Side-chain replacements in a nanobody against a cyanobacterial sulfotransferase domain-containing protein

Target sequence: MNLLQYGLQRSGTNFLETILKKNYQIQFLNSNQDRRSPLQKHFRLYDAKDIVPGPQYQNDILIEDFAHFEHLFPTLPDYYLIISKDPYSWYLSYMSWANKCNWPNVNHHYIEEYNFFYGKFLEFSSQTDKLIFIRYIDLIKDVNKTLNQLELRTHFRKKLFARLTLRQPNKVSHSSHFTEDKRAYYTNKKYLAEYAEDELQTLNNLLDSHVISLLGYEKITAIK

Starting nanobody sequence: EVQLVESGGGLVQPGGSLRLSCAASGGTSSIGLMGWFRQAPGKEREFVAAILVWYGRTAYADSVKGRFTISADNSKNTAYLQMNSLKPEDTAVYYCAKVFRKYFDDWGQGTLVTVSS

Modelled complex:
């Protein structure tokens, strides 16, 4: 079964990939995508024009609707998996990654990219039955329930020995491990302590409340 | 080609209730994402509610939270807007669409809701 995965950087795309490859007879068409491809798994929307900058910022792609988006790939997938994190934990990780990678300055707040990206895929969800939204928090909180819901929708074939191994791996990437401290960081919302009240209010003013509600998240109106 | 038909509008007194329906026909068999919008005379169209049907996740405009409930019956390709505790300010033409963004060039006739004593 052929899949495409999308999600903003720092949304757990590698974690989802590792879990699904371990448990199912599936193939990600964009797992090894050439970084020069205009639609690698971490593409970004920089404004409301539905334009995706290419990997080298030389190739802008207008995405008008799902039919146009679907034709950007030579091979049609069986499903599109769209992974998200809670916007507050995502923003901290995205900012940290942007600073670490020395990203060029942009004319917008990074939280607006969250609105553009997931808003676009929510719009696409009315044009196809192939889009599946997955929350990172559900993968780390109850992986079995999350995978069972995926099986009901997709009929993924299990690997022969998947039942003999842990469904959730301890190692996600070359340099990181999934620890109980990391699990508690997300499940107990410890990232909220990293915000001052004015920073939280700024995010809440910029967040599209309709996008985050449809993804299954809520605005955090108070720090304890 | 998907066709959406709104129904259930009418005249109701303040504090009353109405249930709007949006039936989808033609095109895809899944309604996926459905939105309700409204336009009062002399005002811009505004978002009312949306549902992501498979997940049962909803979004509401602040002005209708707690009073309006969006739902869907995927077996009938129909979305519903239950409007309770109606106010004169809710008077508008109500439109359904397969979007949650208010920017939309083609609107059907909609269904008129009048809240008046």

The target was a sulfotransferase domain-containing protein from Cyanobacteriota. Its site comprised helical residues, including Leu122, Glu123, Ser126, Arg153, His210, Val211 and Leu214, a strand bearing Phe133 and Arg135, and loop residues such as Asp129 and Asp208. In the starting nanobody, CDR1 lay by target Ser126 and Asp129, CDR2 covered Phe133 and Leu214, and CDR3 met Leu122 and Glu123.

All structures and outcomes here were computed from models of the interface, and none was measured. Numbering runs sequentially along each chain and follows no antibody scheme. Each candidate was made by replacing nanobody residues in the baseline, the best design up to that point.

Candidate 1. All told, the tyrosine 55 to glutamine variant was predicted to bind about as strongly as the baseline. In CDR2, Tyr55 had rested against target Phe133 and hydrogen-bonded to its backbone and to target Arg153. Glutamine only grazed this patch, but CDR1 gained contacts with target Ser125, Ser126 and Asp129, which may have compensated. The replacement was not kept.

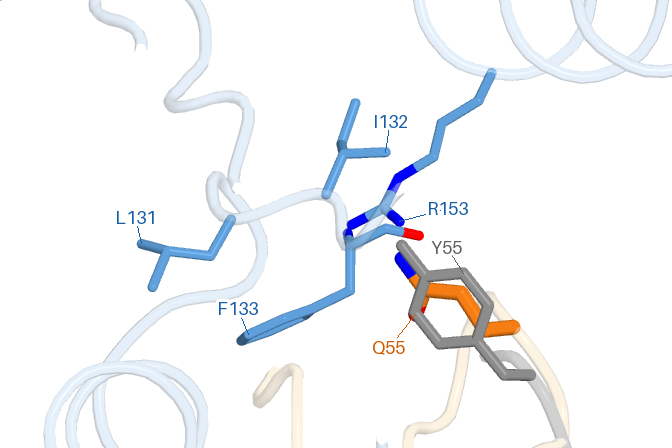
Tyrosine 55 (gray, the old side chain) to glutamine (orange, the new), with target Leu131, Ile132, Phe133 and Arg153 in blue. In every panel, a dashed line is a polar contact in that particular model; some don't hold up in repeat predictions, and the text doesn't count them.

Candidate 2. For serine 29 to phenylalanine with phenylalanine 100 to tyrosine, the predicted outcome was a loss of affinity. In CDR3, Phe100 had lain against target Gly119, Leu122, Glu123, Val211 and Leu214, whereas tyrosine held only Val211. Position 29 in CDR1 stayed at the fringe. The added hydroxyl may have suited the largely nonpolar patch poorly, though neither replacement was tested alone. Both were dropped.

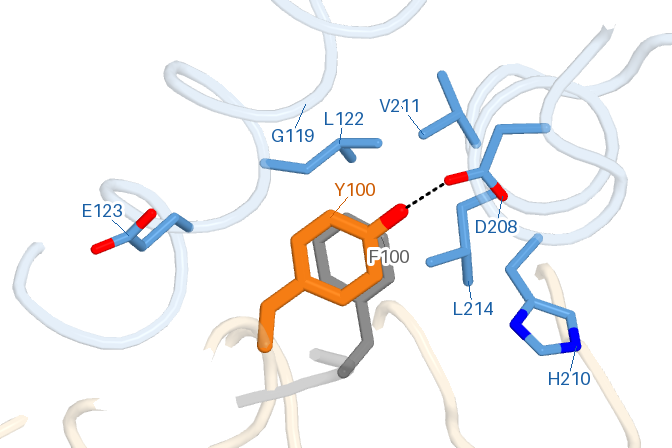
Phenylalanine 100 to tyrosine, with target Leu122, Glu123, Val211 and Leu214.

Candidate 3. Next to the baseline, the serine 29 to isoleucine variant was predicted to bind better. Ser29 had only brushed target Asp129, and isoleucine made no lasting contact, so the effect was probably indirect. Binder Ile31 settled against target Asp129 and Arg153, and the backbone of framework Tyr60 bonded to target His210. Meanwhile, binder Ser30 and Tyr55 lost their hydrogen bonds to target Asp129 and Arg153, respectively, and binder Leu33 left target Leu214. This candidate became the baseline.

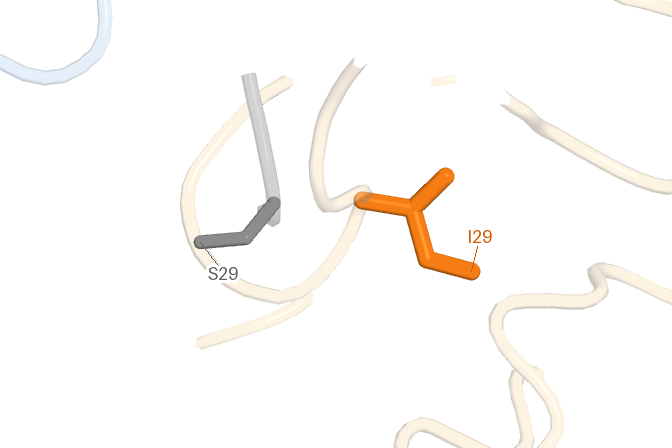
Serine 29 to isoleucine, with the old binder laid onto the new pose and no target residue near enough to draw.

Candidate 4. Introducing glycine 32 to tyrosine and lysine 102 to arginine sharply lowered predicted binding. Gly32 in CDR1 had sat near target Ser125 and Asp129, and Lys102 in CDR3 had bonded to the backbone of target Glu64. The variant could not be placed reliably on the target. Crowding by a ring in place of glycine was one possible cause. The baseline stood.

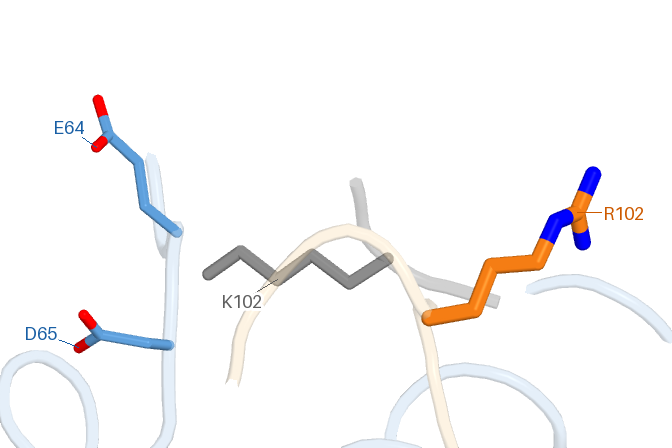
Lysine 102 to arginine, overlaid on the earlier pose, with target Glu64 and Asp65.

Candidate 5. The variant with isoleucine 31 to valine and tryptophan 54 to glutamate was set against the baseline, and its modelled binding was superior. Valine kept the CDR1 contacts with target Asp129 and Arg153. In CDR2, Trp54 had leaned on target Leu152 and Arg153; glutamate stayed against Arg153 and added a salt bridge to it. Binder Leu33 also regained target Leu214. Charge pairing was a plausible contributor, but the replacements were not separated. Both entered the new baseline.

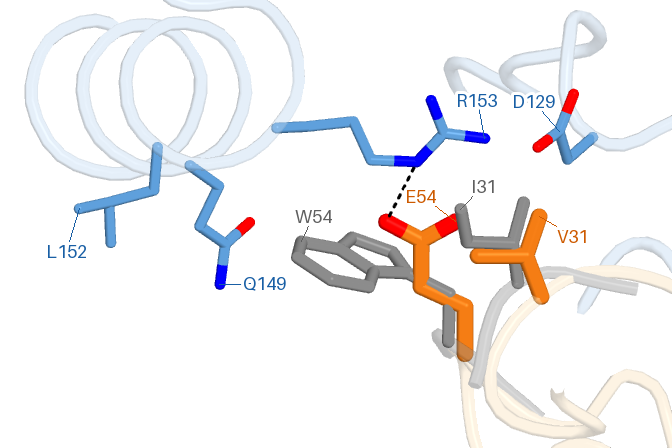
Isoleucine 31 to valine and tryptophan 54 to glutamate, with target Asp129, Gln149, Leu152 and Arg153.

Candidate 6. Overall, the leucine 33 to phenylalanine variant was predicted to bind far more weakly. Leu33 in CDR1 had fitted among target Leu122, Ser126 and Leu214, its backbone bonded to that of Ser125. Phenylalanine retained only Ser126, suggesting that hydrophobicity without a matching shape was not enough. Leucine stayed.

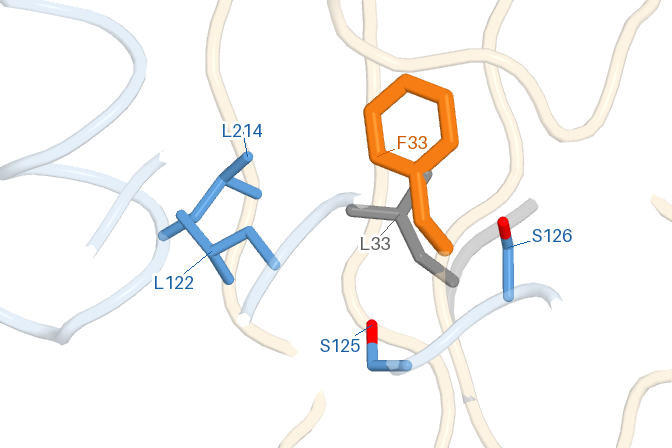
Leucine 33 to phenylalanine, with target Leu122, Ser125, Ser126 and Leu214.

Candidate 7. For leucine 52 to arginine, the prediction was a large loss of affinity. Leu52 in CDR2 had pressed against target Phe133, and the variant had no dependable binding geometry. A long, charged side chain was probably costly to bury at this nonpolar contact. It was discarded.

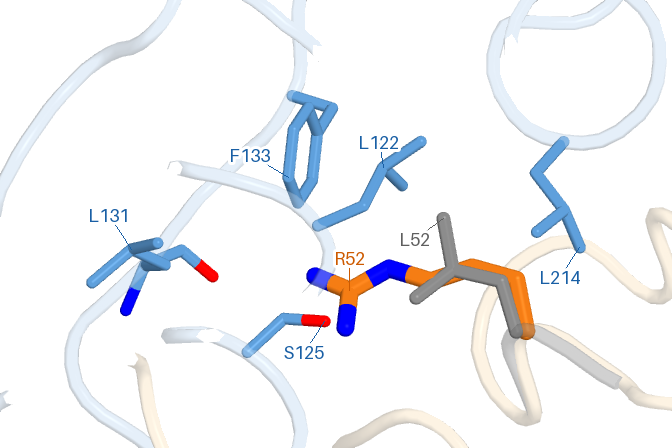
Leucine 52 to arginine, overlaid on the earlier pose, with target Leu122, Leu131, Phe133 and Leu214.

Candidate 8. Compared with the baseline, the variant with glycine 32 to phenylalanine and phenylalanine 100 to tyrosine bound far worse in the model. Where glycine had skimmed target Ser125, the new ring reached Ser126, Thr128 and Asp129. Binder Tyr100 bonded to the backbone of target Val211 but lost Leu122, and the CDR3 backbone lost its hydrogen bonds to target Glu123. The added bulk may have displaced that loop. Neither replacement was kept.

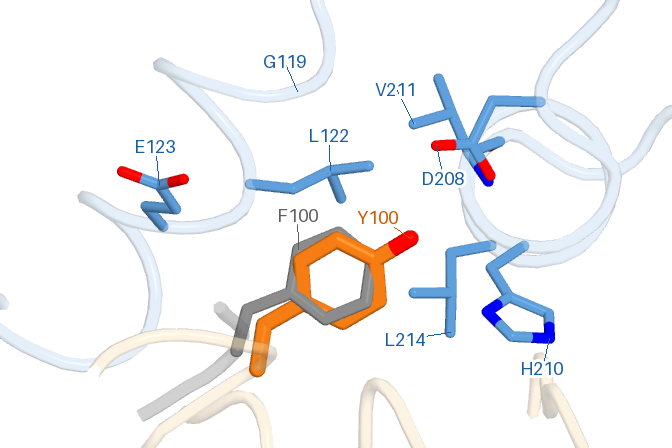
Phenylalanine 100 to tyrosine, with target Leu122, Glu123, His210, Val211 and Leu214.

Candidate 9. Introducing tyrosine 55 to isoleucine and phenylalanine 100 to histidine greatly reduced expected binding. Binder Tyr55 had engaged target Phe133, and binder Phe100 the patch around target Leu122 and Val211. No trustworthy arrangement emerged for the variant, so a mismatch between polar histidine and that patch remained a guess. The baseline was unchanged.

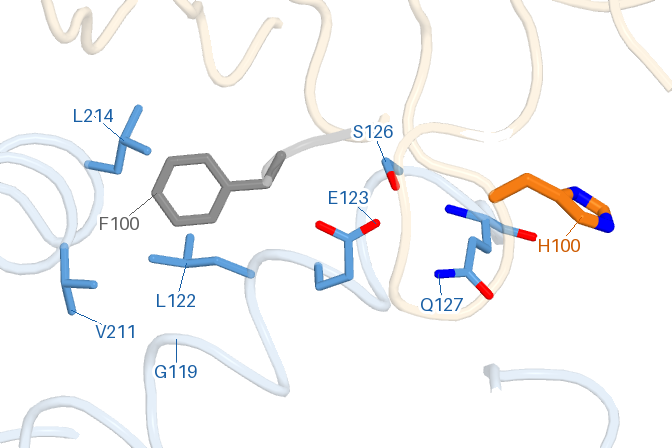
Phenylalanine 100 to histidine, overlaid on the earlier pose, with target Leu122, Glu123, Val211 and Leu214.

Candidate 10. Set against the baseline, leucine 33 to glutamine with arginine 101 to proline gave far inferior predicted binding. Arg101 in CDR3 had formed a salt bridge with target Asp208, a hydrogen bond to His210 and a backbone bond to Glu123. Proline lacks both the charge and the backbone NH, while glutamine made the nonpolar position 33 polar. Either could explain why the variant's placement was uncertain. Both were dropped.

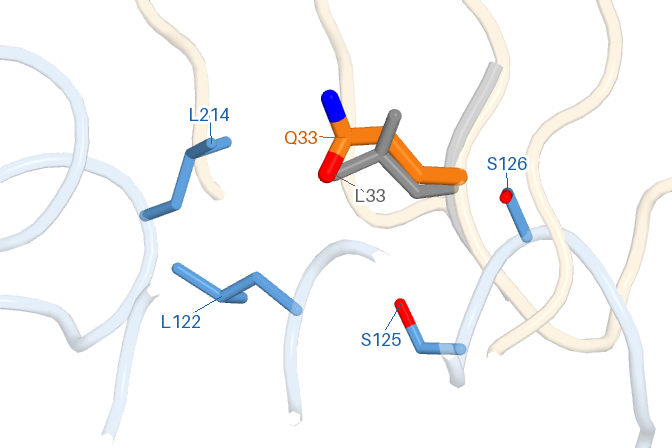
Leucine 33 to glutamine, overlaid on the earlier pose, with target Leu122, Ser125, Ser126 and Leu214.

Candidate 11. Taken together, glutamate 54 to glycine and arginine 101 to glutamate gave much weaker computed binding. Glycine gave up the salt bridge to target Arg153. Binder Glu101 lost the pairing with target Asp208 and scarcely reached Glu123, plausibly repelled by these acids. Binder Phe100 also slipped off target Leu122. The baseline held.

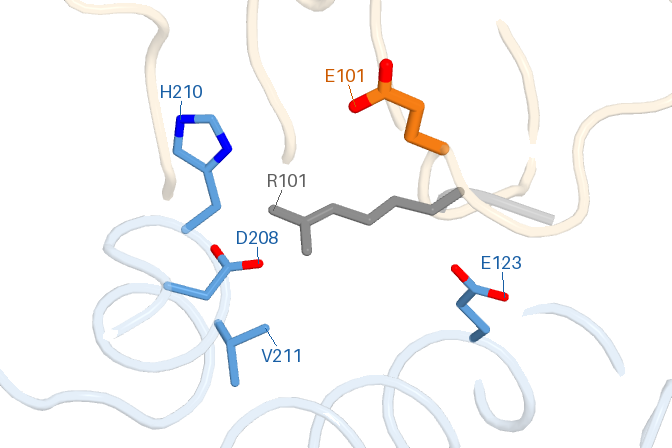
Arginine 101 to glutamate, with target Glu123, Asp208, His210 and Val211.

Candidate 12. For phenylalanine 100 to serine, the predicted outcome was a steep fall in affinity. Serine lost the ring's contacts with target Leu122, Glu123, His210, Val211 and Leu214, and merely skirted Ser126 and Gln127. Binder Leu33 and Ala50 lost contacts too. Made alone, this replacement suggested that the large nonpolar ring anchored the interface. Phenylalanine was retained.

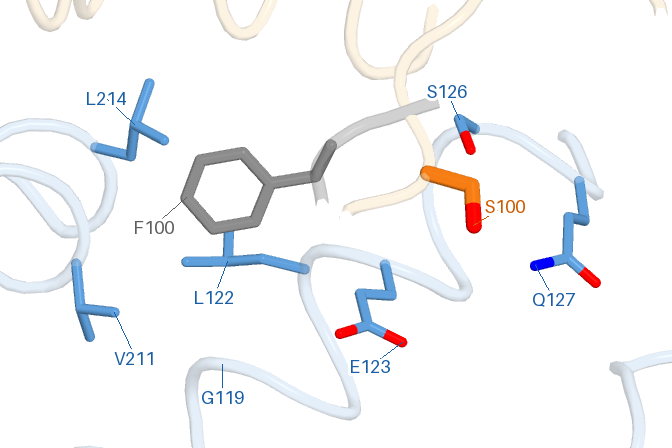
Phenylalanine 100 to serine, with target Leu122, Glu123, Ser126, Gln127, Val211 and Leu214.

Candidate 13. Next to the baseline, the variant with leucine 33 to isoleucine and arginine 57 to leucine was predicted to bind far worse. Isoleucine, which branches nearer the backbone, held only target Leu122. In CDR2, Leu57 removed a positive charge from beside target Arg135, but also lost the packing there and the hydrogen bond to the backbone of target Leu215. Any relief of repulsion was apparently outweighed, and the pair was set aside.

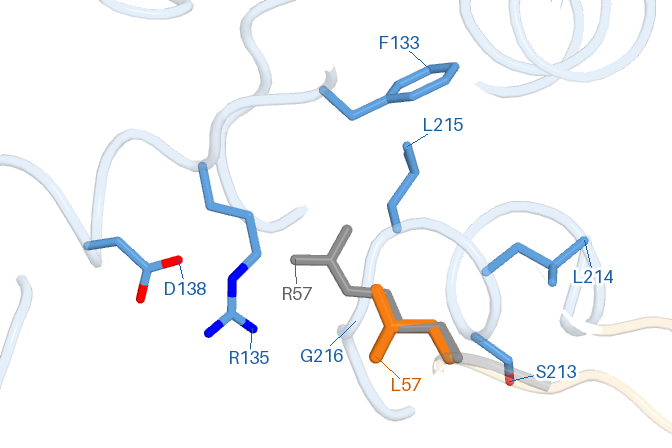
Arginine 57 to leucine, with target Arg135, Leu214, Leu215 and Gly216.

Candidate 14. Introducing valine 99 to glutamate lowered predicted binding severely. Val99 in CDR3 had made only glancing contact with target Glu123 and Ser126, yet the variant could not be positioned with confidence. Lost contacts did not explain this; repulsion from Glu123 or a change in loop shape might. Valine stayed.

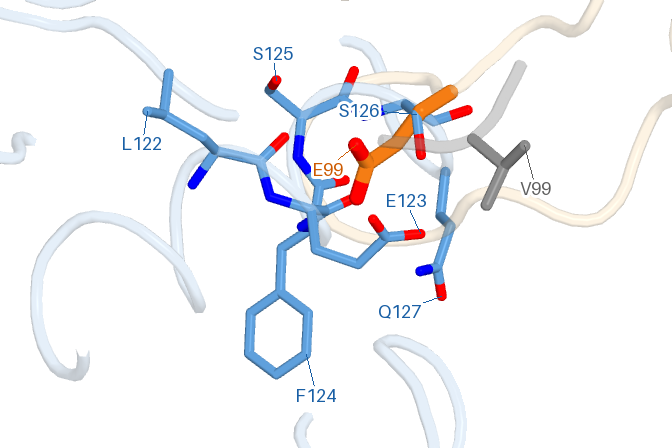
Valine 99 to glutamate, overlaid on the earlier pose, with target Leu122 through Gln127.

Candidate 15. The variant with alanine 59 to valine and lysine 98 to proline was weighed against the baseline, and its computed binding was inferior. Val59 in CDR2 added target Ser213 to its contacts with His210 and Leu214. Pro98 in CDR3 kept the backbone bond to target Ser126 but no longer lay against it, and binder Leu33 lost target Ser125 and Ser126. Extra bulk or a stiffer loop may have shifted the fit. Neither was adopted.

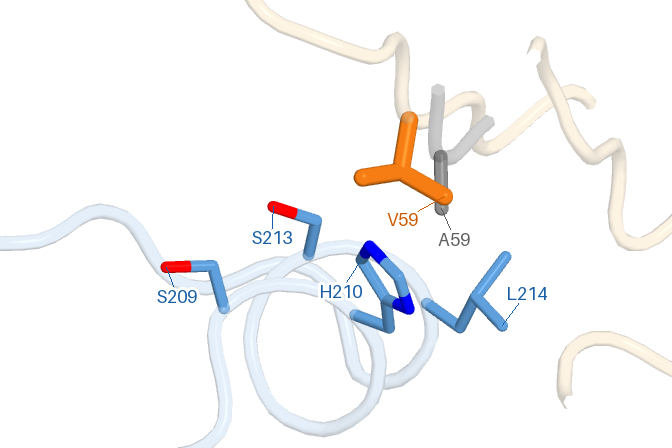
Alanine 59 to valine, with target Ser209, His210, Ser213 and Leu214.

Candidate 16. All told, the variant with leucine 33 to threonine and glutamate 54 to glutamine was expected to bind far more weakly. The shorter threonine hardly reached leucine's former partners, and glutamine met target Arg153 with a hydrogen bond in place of the salt bridge. The CDR3 backbone bonds to target Glu123 also disappeared. Lost packing and lost charge could both have contributed. The baseline remained.

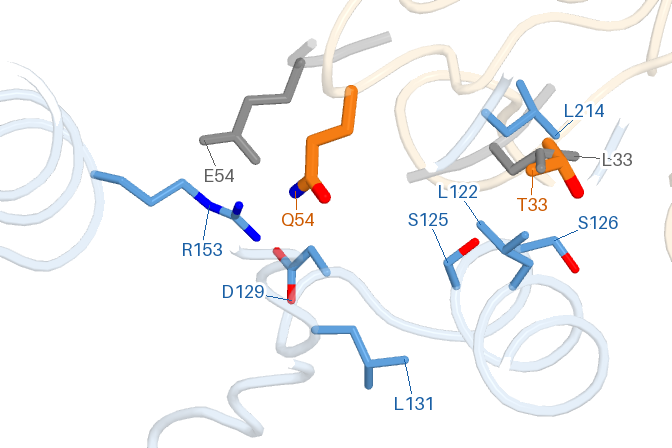
Leucine 33 to threonine and glutamate 54 to glutamine, with target Leu122, Ser126, Arg153 and Leu214.

Candidate 17. For lysine 98 to arginine, the prediction was essentially no change in affinity. Arginine preserved the charge and the backbone bond to target Ser126, though not the packing against it. Binder Leu33 lost contact with target Ser125, Ser126 and Leu214, and the contacts did not explain why this was tolerated. Lysine was kept.

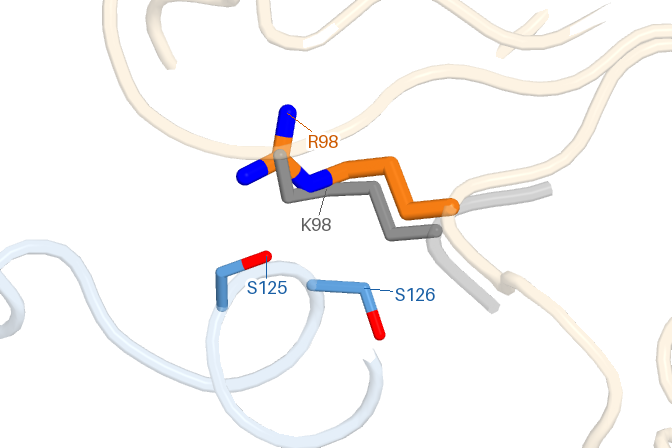
Lysine 98 to arginine, with target Ser125 and Ser126.

The best design overall was candidate 5, carrying serine 29 to isoleucine, isoleucine 31 to valine and tryptophan 54 to glutamate. It was predicted to bind far better than the starting nanobody, with a confidently modelled interface.

Final sequence: EVQLVESGGGLVQPGGSLRLSCAASGGTISVGLMGWFRQAPGKEREFVAAILVEYGRTAYADSVKGRFTISADNSKNTAYLQMNSLKPEDTAVYYCAKVFRKYFDDWGQGTLVTVSS

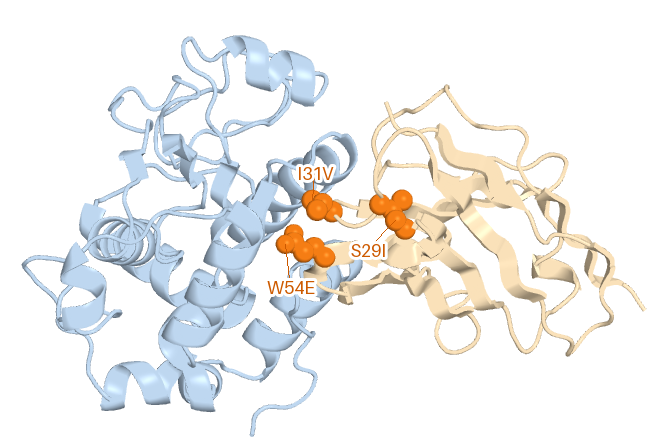
The final complex, with the target pale blue, the binder pale orange and side chains that differ from the start as orange spheres.

Against this target, the predictions favored a closely fitted nonpolar core: binder Leu33 and Phe100 against target Leu122 and Leu214, and binder Leu52 against target Phe133. A lone replacement at each of these binder positions was very costly. Around the core, the favored design paired binder Glu54 with target Arg153 and binder Arg101 with target Asp208, and bonded binder Arg57 to the backbone of target Leu215, although these positions were only ever changed alongside others. Its CDR3 backbone bonded to target Glu123 and Ser126. Isoleucine at binder position 29 helped without steady target contact, while glutamine at 55 and arginine at 98 were tolerated.

The predictions disfavored arginine at binder position 52, glutamate at 99, phenylalanine at 33 and serine at 100. On the weaker evidence of paired replacements, they also argued against every other residue tried at 33 and 100, aromatic rings in place of Gly32, and proline at 98 or 101.